# Fitting a minibinder to Cas2 from Eubacteriales

The site on the CRISPR-associated endoribonuclease Cas2 posed a problem of mixed chemistry. Its strands presented aliphatic and aromatic side chains among charged ones, so a 72-residue minibinder had to cover nonpolar surface without stranding charges away from water.

Target sequence: METYLWDTEQEKNKKVYVLVIYDITDNKRRTKFAKYLNGYGFRVQKSAFEAKIEMVLYRKLLKEITKYIDTEEDSVRIYKIIGSGEVTLYGNNLEVVAEEFLII

Starting binder: QLDDDDSDYSLPTKIAILYARLDMLIYMPKKDGKPSPEQIDEFRRLIRRVKSKAAFKKARERFYEILEEARQ

Folding the sequences together gives this model.
């Protein structure tokens, strides 16, 4: 029975839209943050990075990105969208904005 | 653009992408060219009316227009 391998292969190839909205106060940290995301193939759009990446890479991003964030000074919002949406928040002074997204 | 790659997404997924972009406009720092409250409200209302692929494409196009207008 190939159920496990099929599910694993299907999940690995599944791509999700990812939007990273950021406000990183320190210039050196912001540059390292941008270089890190560029390694995933993200593209810069003003105060945001956007990519369509495989689920495996998205999970790796969530594990590693905290190394590039100062949760006392920075604010980072990471949206994962496939079907319904998911948002992950890092930092302080974070408010729920566009509450319609959270209800979808 | 990345938007071309999401042509195969379901309509609910496309709408979720638009709401994430609305959040981008709301959260954008003023130094980076944050759109006016009126422009943000316009985009919010436009998203609420998206019921088709064509309406999604119009909303997506309006998003980029608002970003450009805010830079001026």
């Amino acid at each position: 029975m190939e159920t496990y391998l099929w599910d694993t292969e299907q999940e690995k190839n599944k791509k999700v839209y990812v939007l990273v909205i950021y406000d990183i106060t320190d210039n050196k940290r912001r540059t390292k943050f941008a270089k890190y995301l560029n390694g995933y193939g993200f593209r810069v759009q003003k105060s945001a990075f956007e990519a369509k990446i495989e689920m495996v890479l998205y999970r790796k991003l969530l594990k590693e990105i905290t190394k590039y964030i100062d949760t006392e000074e920075d604010s980072v919002r990471i949206y994962k969208i496939i079907g319904s949406g998911e948002v992950t928040l890092y930092g302080n002074n974070l408010e729920v904005v566009a509450e319609e997204f959270l209800i979808i | 653009q990345l938007d071309d790659d999401d042509s195969d997404y379901s309509l609910p997924t496309k709408i979720a992408i638009l709401y994430a972009r609305l959040d981008m406009l709301i959260y954008m720092p003023k130094k980076d060219g944050k759109p006016s409250p009126e422009q943000i409200d316009e985009f919010r209302r436009l998203i609420r009316r998206v019921k088709s692929k064509a309406a999604f494409k119009k909303a997506r196009e309006r998003f980029y227009e608002i970003l450009e207008e805010a830079r001026q």

All structures were computed, and every binding outcome was inferred from them rather than measured. Each design introduced replacements into the working design, the best binder so far, and they were carried forward only where stated.

## 1. Ile17Leu/Phe63Ala

In the binder's first helix, Ile17 lay against target Tyr17 and Ile81; in its third, Phe63 grazed target Gln45. The variant was predicted to bind less avidly than the starting design. No reliable pose emerged, leaving altered packing at either position a possible cause.

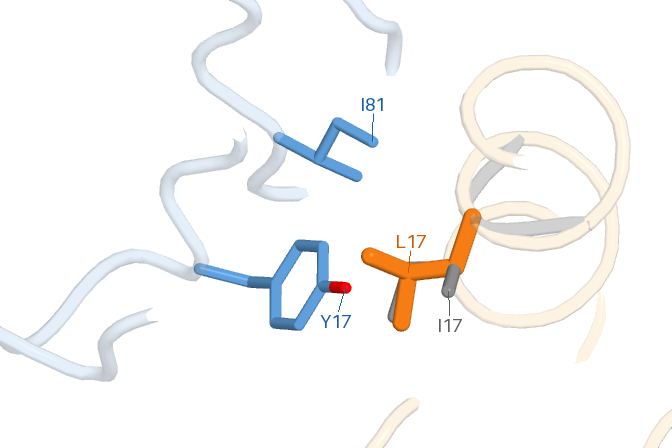
Ile17Leu overlaid on the earlier pose, with the old side chain gray, the new one orange, and target Tyr17 and Ile81 blue. Throughout, dashed lines are the polar contacts of just the one model drawn; the text follows the consensus of the predictions, so the two can differ.

## 2. Leu2Phe/Tyr9Phe

In the binder's N-terminal loop, Leu2 touched target Glu50 and Ala51, and Tyr9 touched target Lys52. The replacements rendered the binder more potent in the prediction, and this became the working design. Phe2 added target Tyr17, Arg43 and Lys52, while Phe9 added Val16 and Tyr17. Binder Asp8 gained a salt bridge to target Lys52, and binder Tyr64 a hydrogen bond to target Glu50. Broader aromatic packing plausibly helped offset a lost salt bridge between binder Arg48 and target Glu100.

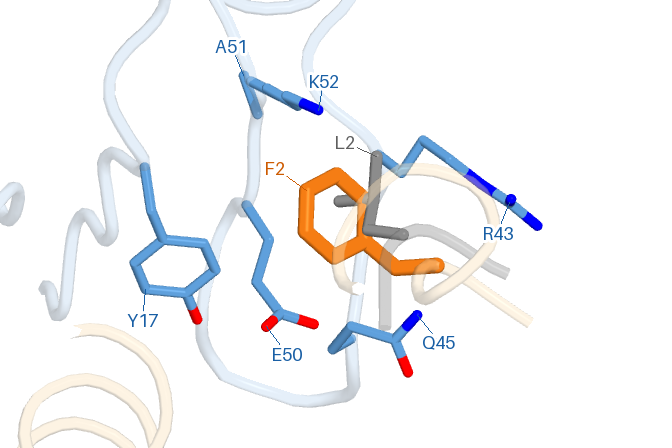
Leu2Phe among target Tyr17, Arg43, Glu50, Ala51 and Lys52.

## 3. Asp8Glu/Arg49Lys

Loop residue Asp8 paired with target Lys52; Arg49, in the second helix, had no lasting partner. The variant was modelled to bind worse. Glu8 kept the salt bridge, while binder Met28 and Arg71 left target Lys46. These contacts offered no clear explanation.

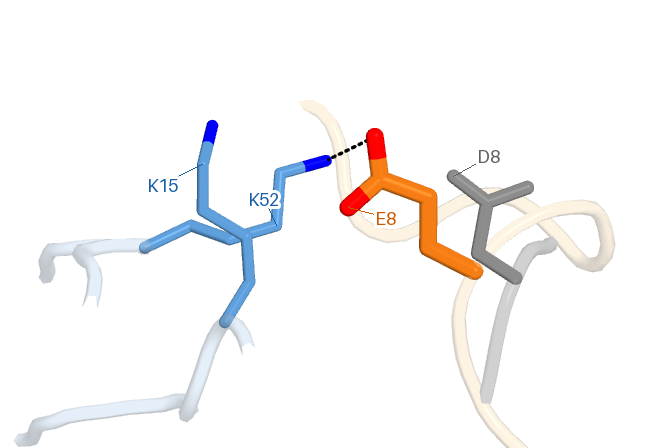
Asp8Glu beside target Lys15 and Lys52.

## 4. Thr13His/Arg44Tyr

First-helix Thr13 touched target Ile81 and hydrogen-bonded to the Gly83 backbone; second-helix Arg44 paired with target Glu100. Much weaker binding was computed. The pose was uncertain, but histidine may have crowded the target loop, and tyrosine could not supply arginine's charge.

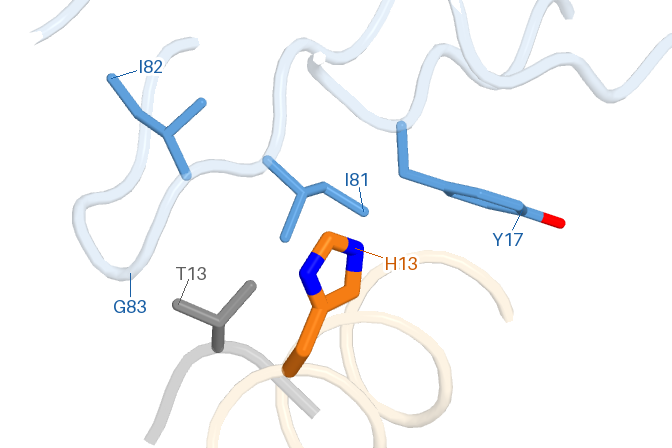
Thr13His near target Tyr17, Ile81, Ile82 and Gly83.

## 5. Gly33Gln/Tyr64Asn

Loop residue Gly33 brushed target Lys46, and third-helix Tyr64 hydrogen-bonded to target Glu50. With both replaced, binding was expected to decrease sharply. The binder could not be placed reliably. Asparagine may have fallen short of Glu50, or the loop may have needed glycine's flexibility.

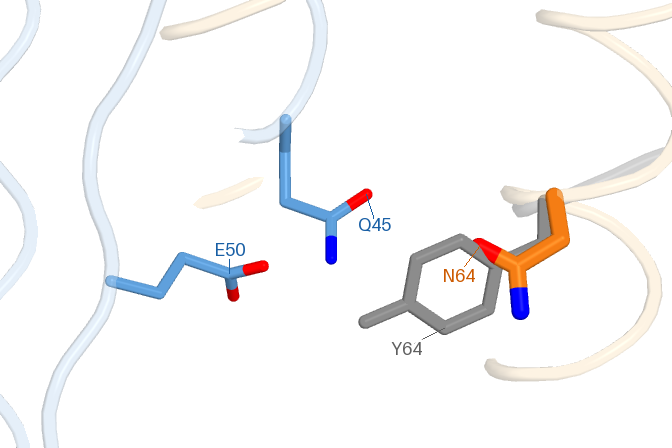
Tyr64Asn overlaid on the earlier pose, near target Gln45 and Glu50.

## 6. Phe2Lys/Arg21Glu

Phe2 covered the patch around target Glu50, with which first-helix Arg21 formed a salt bridge. The predicted interaction suffered badly. No dependable geometry resulted, plausibly because an aromatic contact was removed and two carboxylates were set face to face.

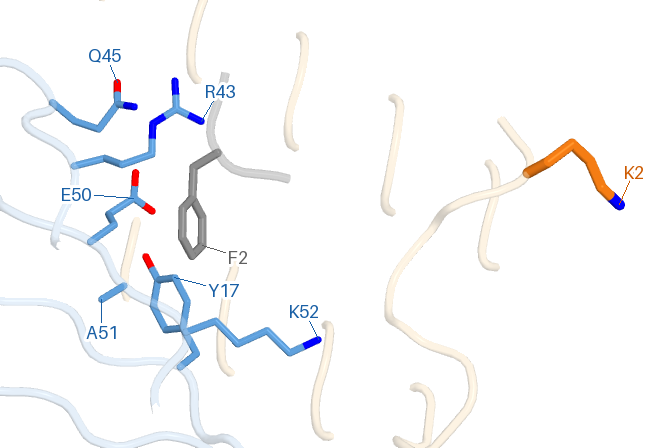
Phe2Lys overlaid on the earlier pose, near target Tyr17, Arg43, Glu50 and Lys52.

## 7. Gln1Ile/Phe9Ile

Terminal Gln1 made a backbone hydrogen bond to target Arg43; Phe9 rested on target Val16, Tyr17 and Lys52. The variant was expected to bind far less avidly. Its contacts were unresolved. Since backbone bonds can survive side-chain changes, the missing ring seemed the likelier cause.

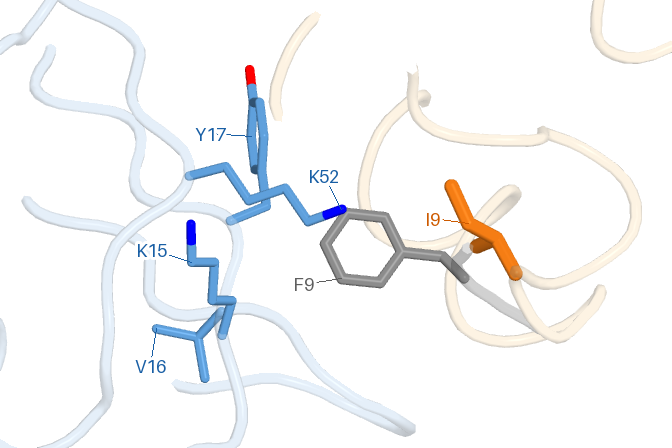
Phe9Ile overlaid on the earlier pose, near target Val16, Tyr17 and Lys52.

## 8. Tyr19Asn/Asp32Gln

First-helix Tyr19 leaned on target Glu100, and loop residue Asp32 hydrogen-bonded to target Ser47. The replacements left the binder far less potent in the model. Without a trustworthy pose, lost ring packing and a disturbed hydrogen bond both remained possible.

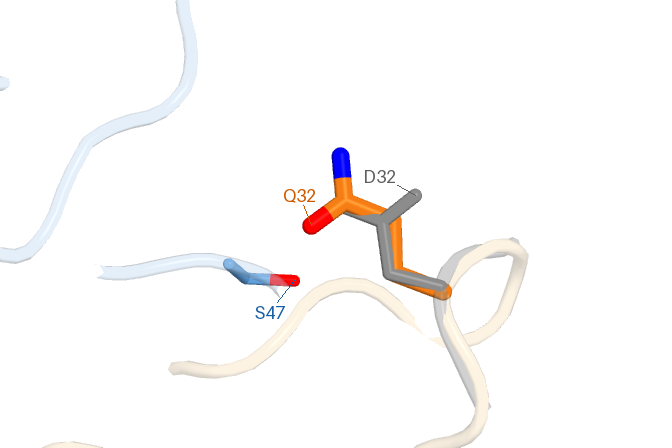
Asp32Gln overlaid on the earlier pose, beside target Ser47.

## 9. Thr13Glu/Met24Leu

Thr13 met target Ile81 and Gly83; farther along the helix, Met24 contacted target Leu19, Ile21, Gln45 and Ala48. The variant was predicted to bind better and became the working design. Glu13 kept the hydrogen bond to target Gly83, extended its packing to Ile82 and formed a salt bridge with Lys14. Leu24 retained the three nonpolar partners, and binder Asp23 gained a hydrogen bond to the target's Ala98 backbone. Charge pairing, leucine's more compact fit, or both could have contributed.

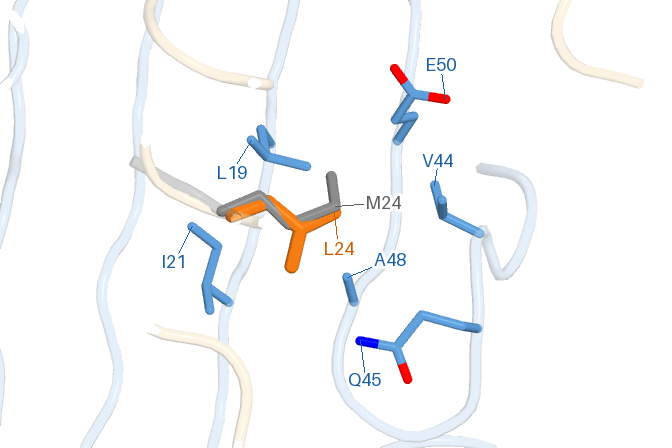
Met24Leu among target Leu19, Ile21, Gln45 and Ala48.

## 10. Phe9Gly/Leu24Ile

Phe9 covered target Lys15, Val16, Tyr17 and Lys52; Leu24 sat against target Leu19, Ile21 and Ala48. Computed binding was much weaker, with no settled pose. Glycine removed the ring entirely, and isoleucine's branching near the backbone may have fitted poorly.

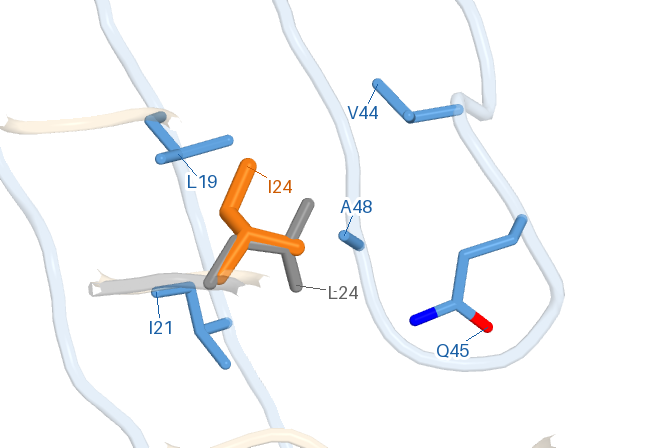
Leu24Ile overlaid on the earlier pose, near target Leu19, Ile21 and Ala48.

## 11. Leu24Glu/Met28Leu

Leu24 occupied that same nonpolar patch, while loop residue Met28 touched target Gln45. Once both were replaced, binding was expected to fall steeply. Placement was uncertain, but burying a carboxylate among hydrocarbon side chains was probably costly.

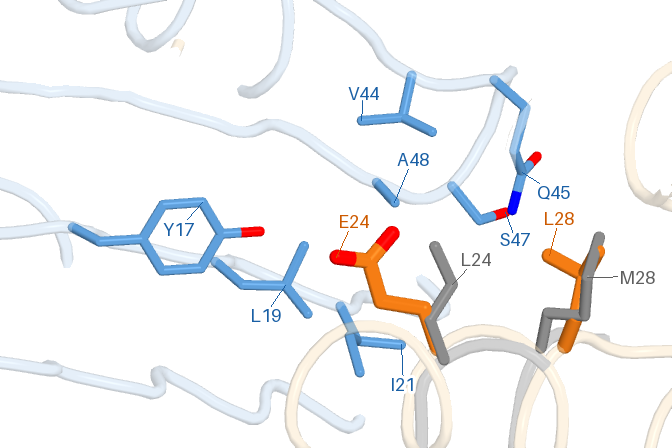
Leu24Glu/Met28Leu overlaid on the earlier pose, near target Leu19, Ile21, Gln45 and Ala48.

## 12. Glu13Gln/Ala16Leu

Glu13 engaged target Lys14 and Ile81 through Gly83; Ala16, one helical turn away, touched target Ile81 and Glu100. The modelled interaction suffered greatly. Gln13 lost the salt bridge, and its hydrogen bond moved from the backbone of target Gly83 to that of Ile82. Leu16 reached target Ile81, Ser84 and Ile104. Either the altered polar contacts or the added bulk might have been responsible.

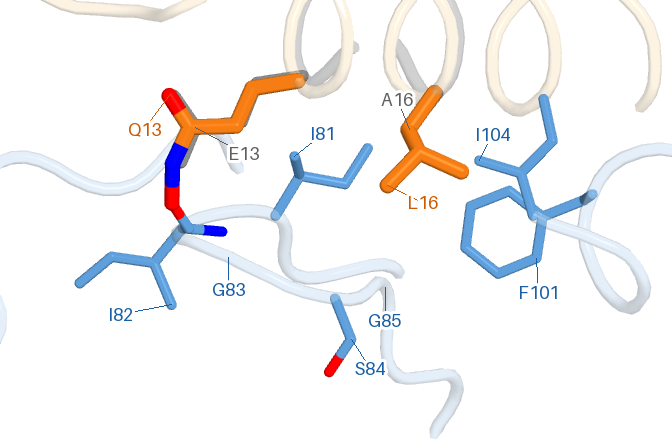
Glu13Gln/Ala16Leu beside target Ile81, Ile82, Gly83, Ser84 and Ile104.

## 13. Phe2Tyr/Asp8Glu

Phe2 contacted target Tyr17, Phe42 and Glu50 through Lys52; Asp8 touched target Lys15 and paired with Lys52. The variant was predicted to bind less avidly. Tyr2 held no persistent contact, and Glu8 retained only target Lys15. The added hydroxyl or longer acid may have unseated the loop.

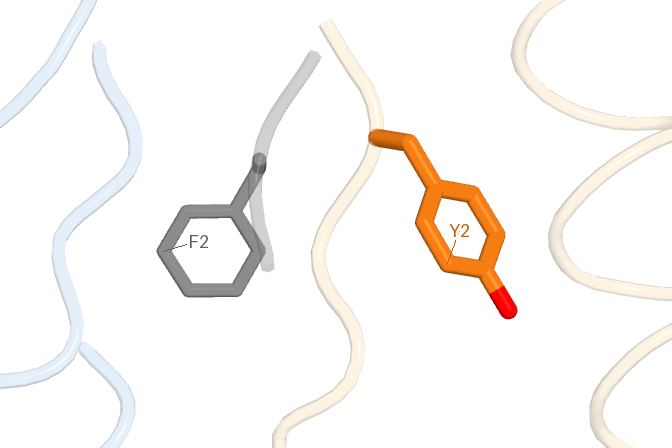
Phe2Tyr, with the old binder overlaid on the new pose.

## 14. Glu13Leu/Leu24Phe

Glu13 bonded to target Lys14 and Gly83, and Leu24 nestled against target Leu19, Ile21 and Ala48. The replacements made the binder far less potent by prediction. No credible pose emerged. Leucine lacked glutamate's polar group, and phenylalanine may have overfilled the patch.

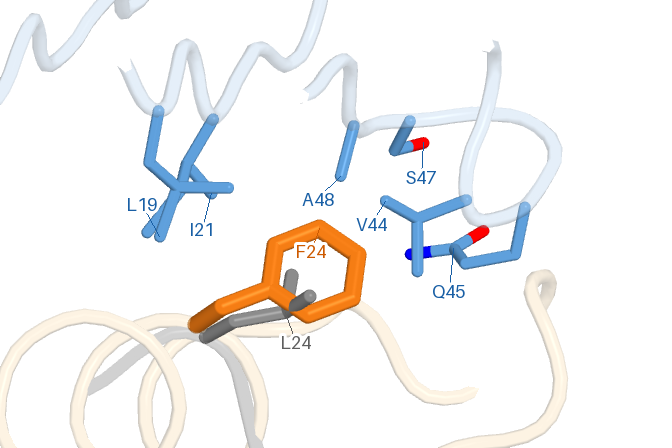
Leu24Phe overlaid on the earlier pose, near target Leu19, Ile21 and Ala48.

## 15. Asp23Phe/Arg48His

First-helix Asp23 hydrogen-bonded to target Tyr79 and the Ala98 backbone; second-helix Arg48 now paired with target Glu99. The variant was modelled to bind far worse. Its position was unresolved, but phenylalanine could not reproduce aspartate's bonds, and mostly neutral histidine probably forfeited the salt bridge.

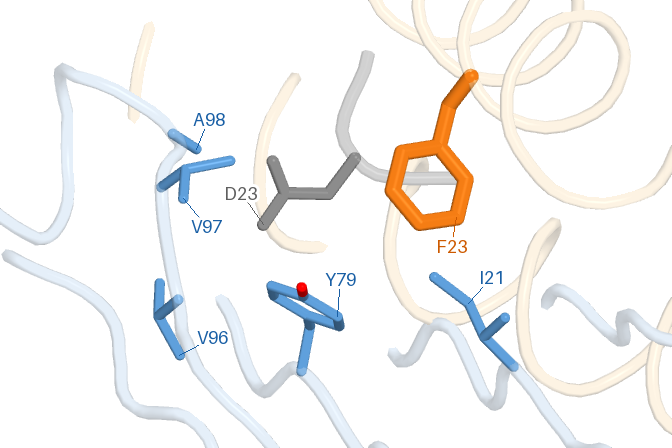
Asp23Phe overlaid on the earlier pose, near target Tyr79, Val97 and Ala98.

## 16. Glu13Asp/Ala16Ile

Glu13 reached target Lys14 and Gly83, while Ala16 adjoined target Ile81 and Glu100. The calculation gave much weaker binding and no dependable pose. Aspartate preserved charge but perhaps lacked reach, and branched isoleucine may have crowded the interface.

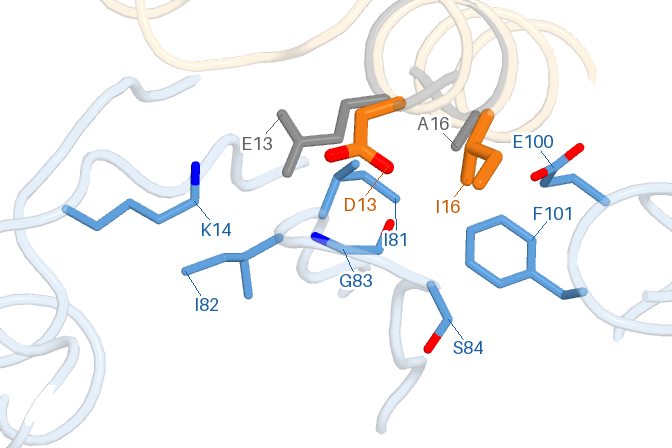
Glu13Asp/Ala16Ile overlaid on the earlier pose, near target Lys14, Ile81, Gly83 and Glu100.

## 17. Asp8Tyr/Leu24Asp

Asp8 paired with target Lys52, and Leu24 covered target Leu19, Ile21 and Ala48. With these replacements, binding was expected to decrease markedly. Contacts could not be assigned, though removing a paired charge while placing another on nonpolar surface was probably unfavorable.

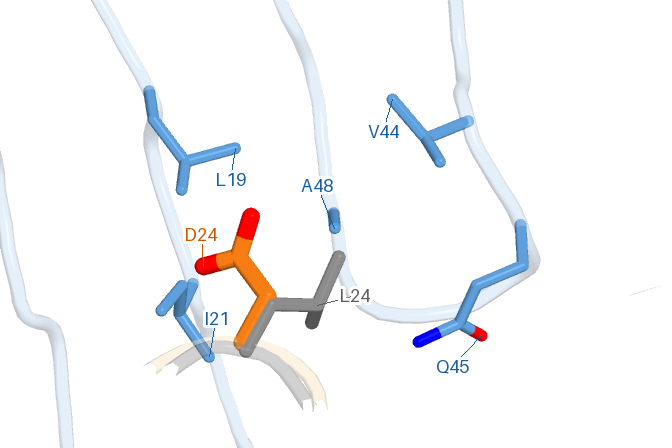
Leu24Asp overlaid on the earlier pose, near target Leu19, Ile21 and Ala48.

## 18. Phe2Arg/Leu67Gln

Phe2 lay on the patch including target Tyr17 and Phe42; third-helix Leu67 skimmed target Val44. The predicted interaction suffered severely. Gln67 hydrogen-bonded to target Gln45, but Arg2 found no stable partner, and binder Asp8, Phe9 and Glu13 each lost a contact. Removing the ring may have loosened that whole segment.

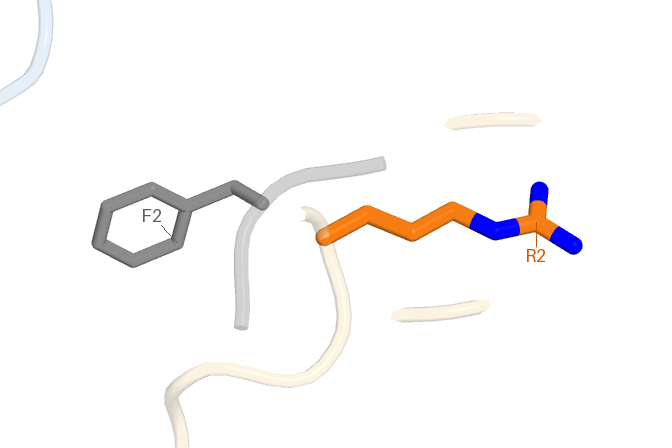
Phe2Arg, with the old binder overlaid on the new pose.

## 19. Ala16Leu/Tyr27Phe

Ala16 touched target Ile81 and Glu100. Tyr27, ending the first helix, lay against target Arg77 and Val97 and hydrogen-bonded to the Glu95 backbone. The variant was predicted to bind more avidly and became the working design. Leu16 contacted target Ile81 and Ser84, while Phe27 met target Arg77, Glu95 and Val97 without the hydrogen bond. Better nonpolar packing was a plausible reason. Leu16 had also appeared in design 12, suggesting Gln13 was the liability there, although neither was tested alone.

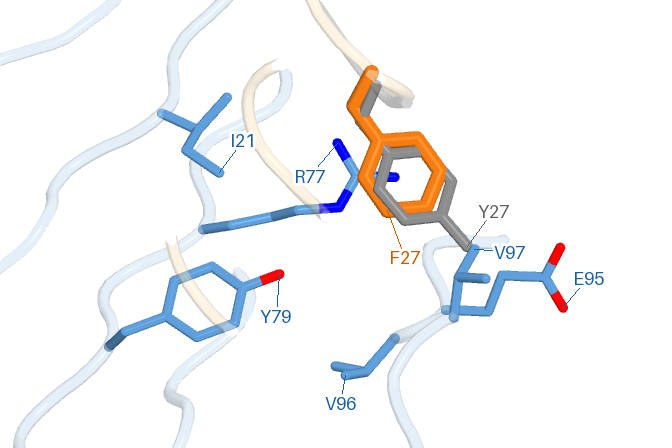
Tyr27Phe among target Arg77, Tyr79, Glu95 and Val97.

## The resulting binder

Design 19 was the best overall, with predicted binding far better than at the start. It carried Leu2Phe/Tyr9Phe/Thr13Glu/Ala16Leu/Met24Leu/Tyr27Phe.

Final sequence: QFDDDDSDFSLPEKILILYARLDLLIFMPKKDGKPSPEQIDEFRRLIRRVKSKAAFKKARERFYEILEEARQ

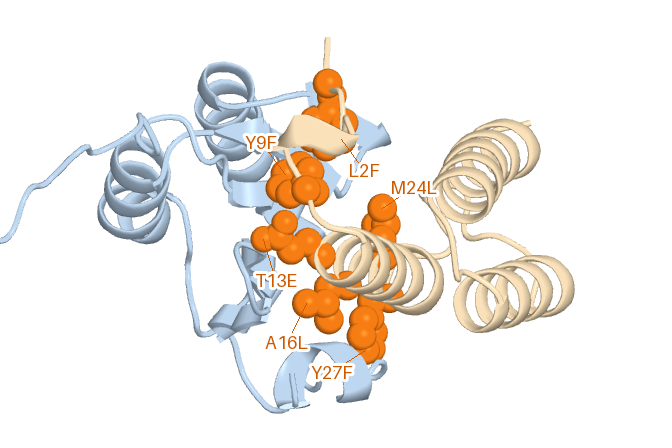
The final complex, with the target pale blue, the binder pale orange and the replaced side chains as orange spheres.

## What the predictions favored

Because replacements came in pairs, preferences at single positions remained inferences. In the binder's N-terminal loop, the predictions favored phenylalanines at 2 and 9 around target Tyr17 and Lys52. Along the first helix, they favored aliphatic Leu16 and Ile17 against target Ile81, Leu24 against target Leu19, Ile21 and Ala48, and Phe27 against target Arg77 and Val97.

The favored polar residues had specific partners: binder Asp8 with target Lys52, binder Arg21 and Tyr64 with target Glu50, and binder Asp23 with target Tyr79 and the Val97 and Ala98 backbone. Binder Glu13 held the target's Gly83 backbone, although its salt bridge to Lys14 was absent from the final model.

The predictions argued against designs that put charge at binder position 2 or 24, removed the ring at 9 or stripped these polar partners. Even conservative changes of length or branching at 8, 13, 17 and 24 accompanied weaker predicted binding.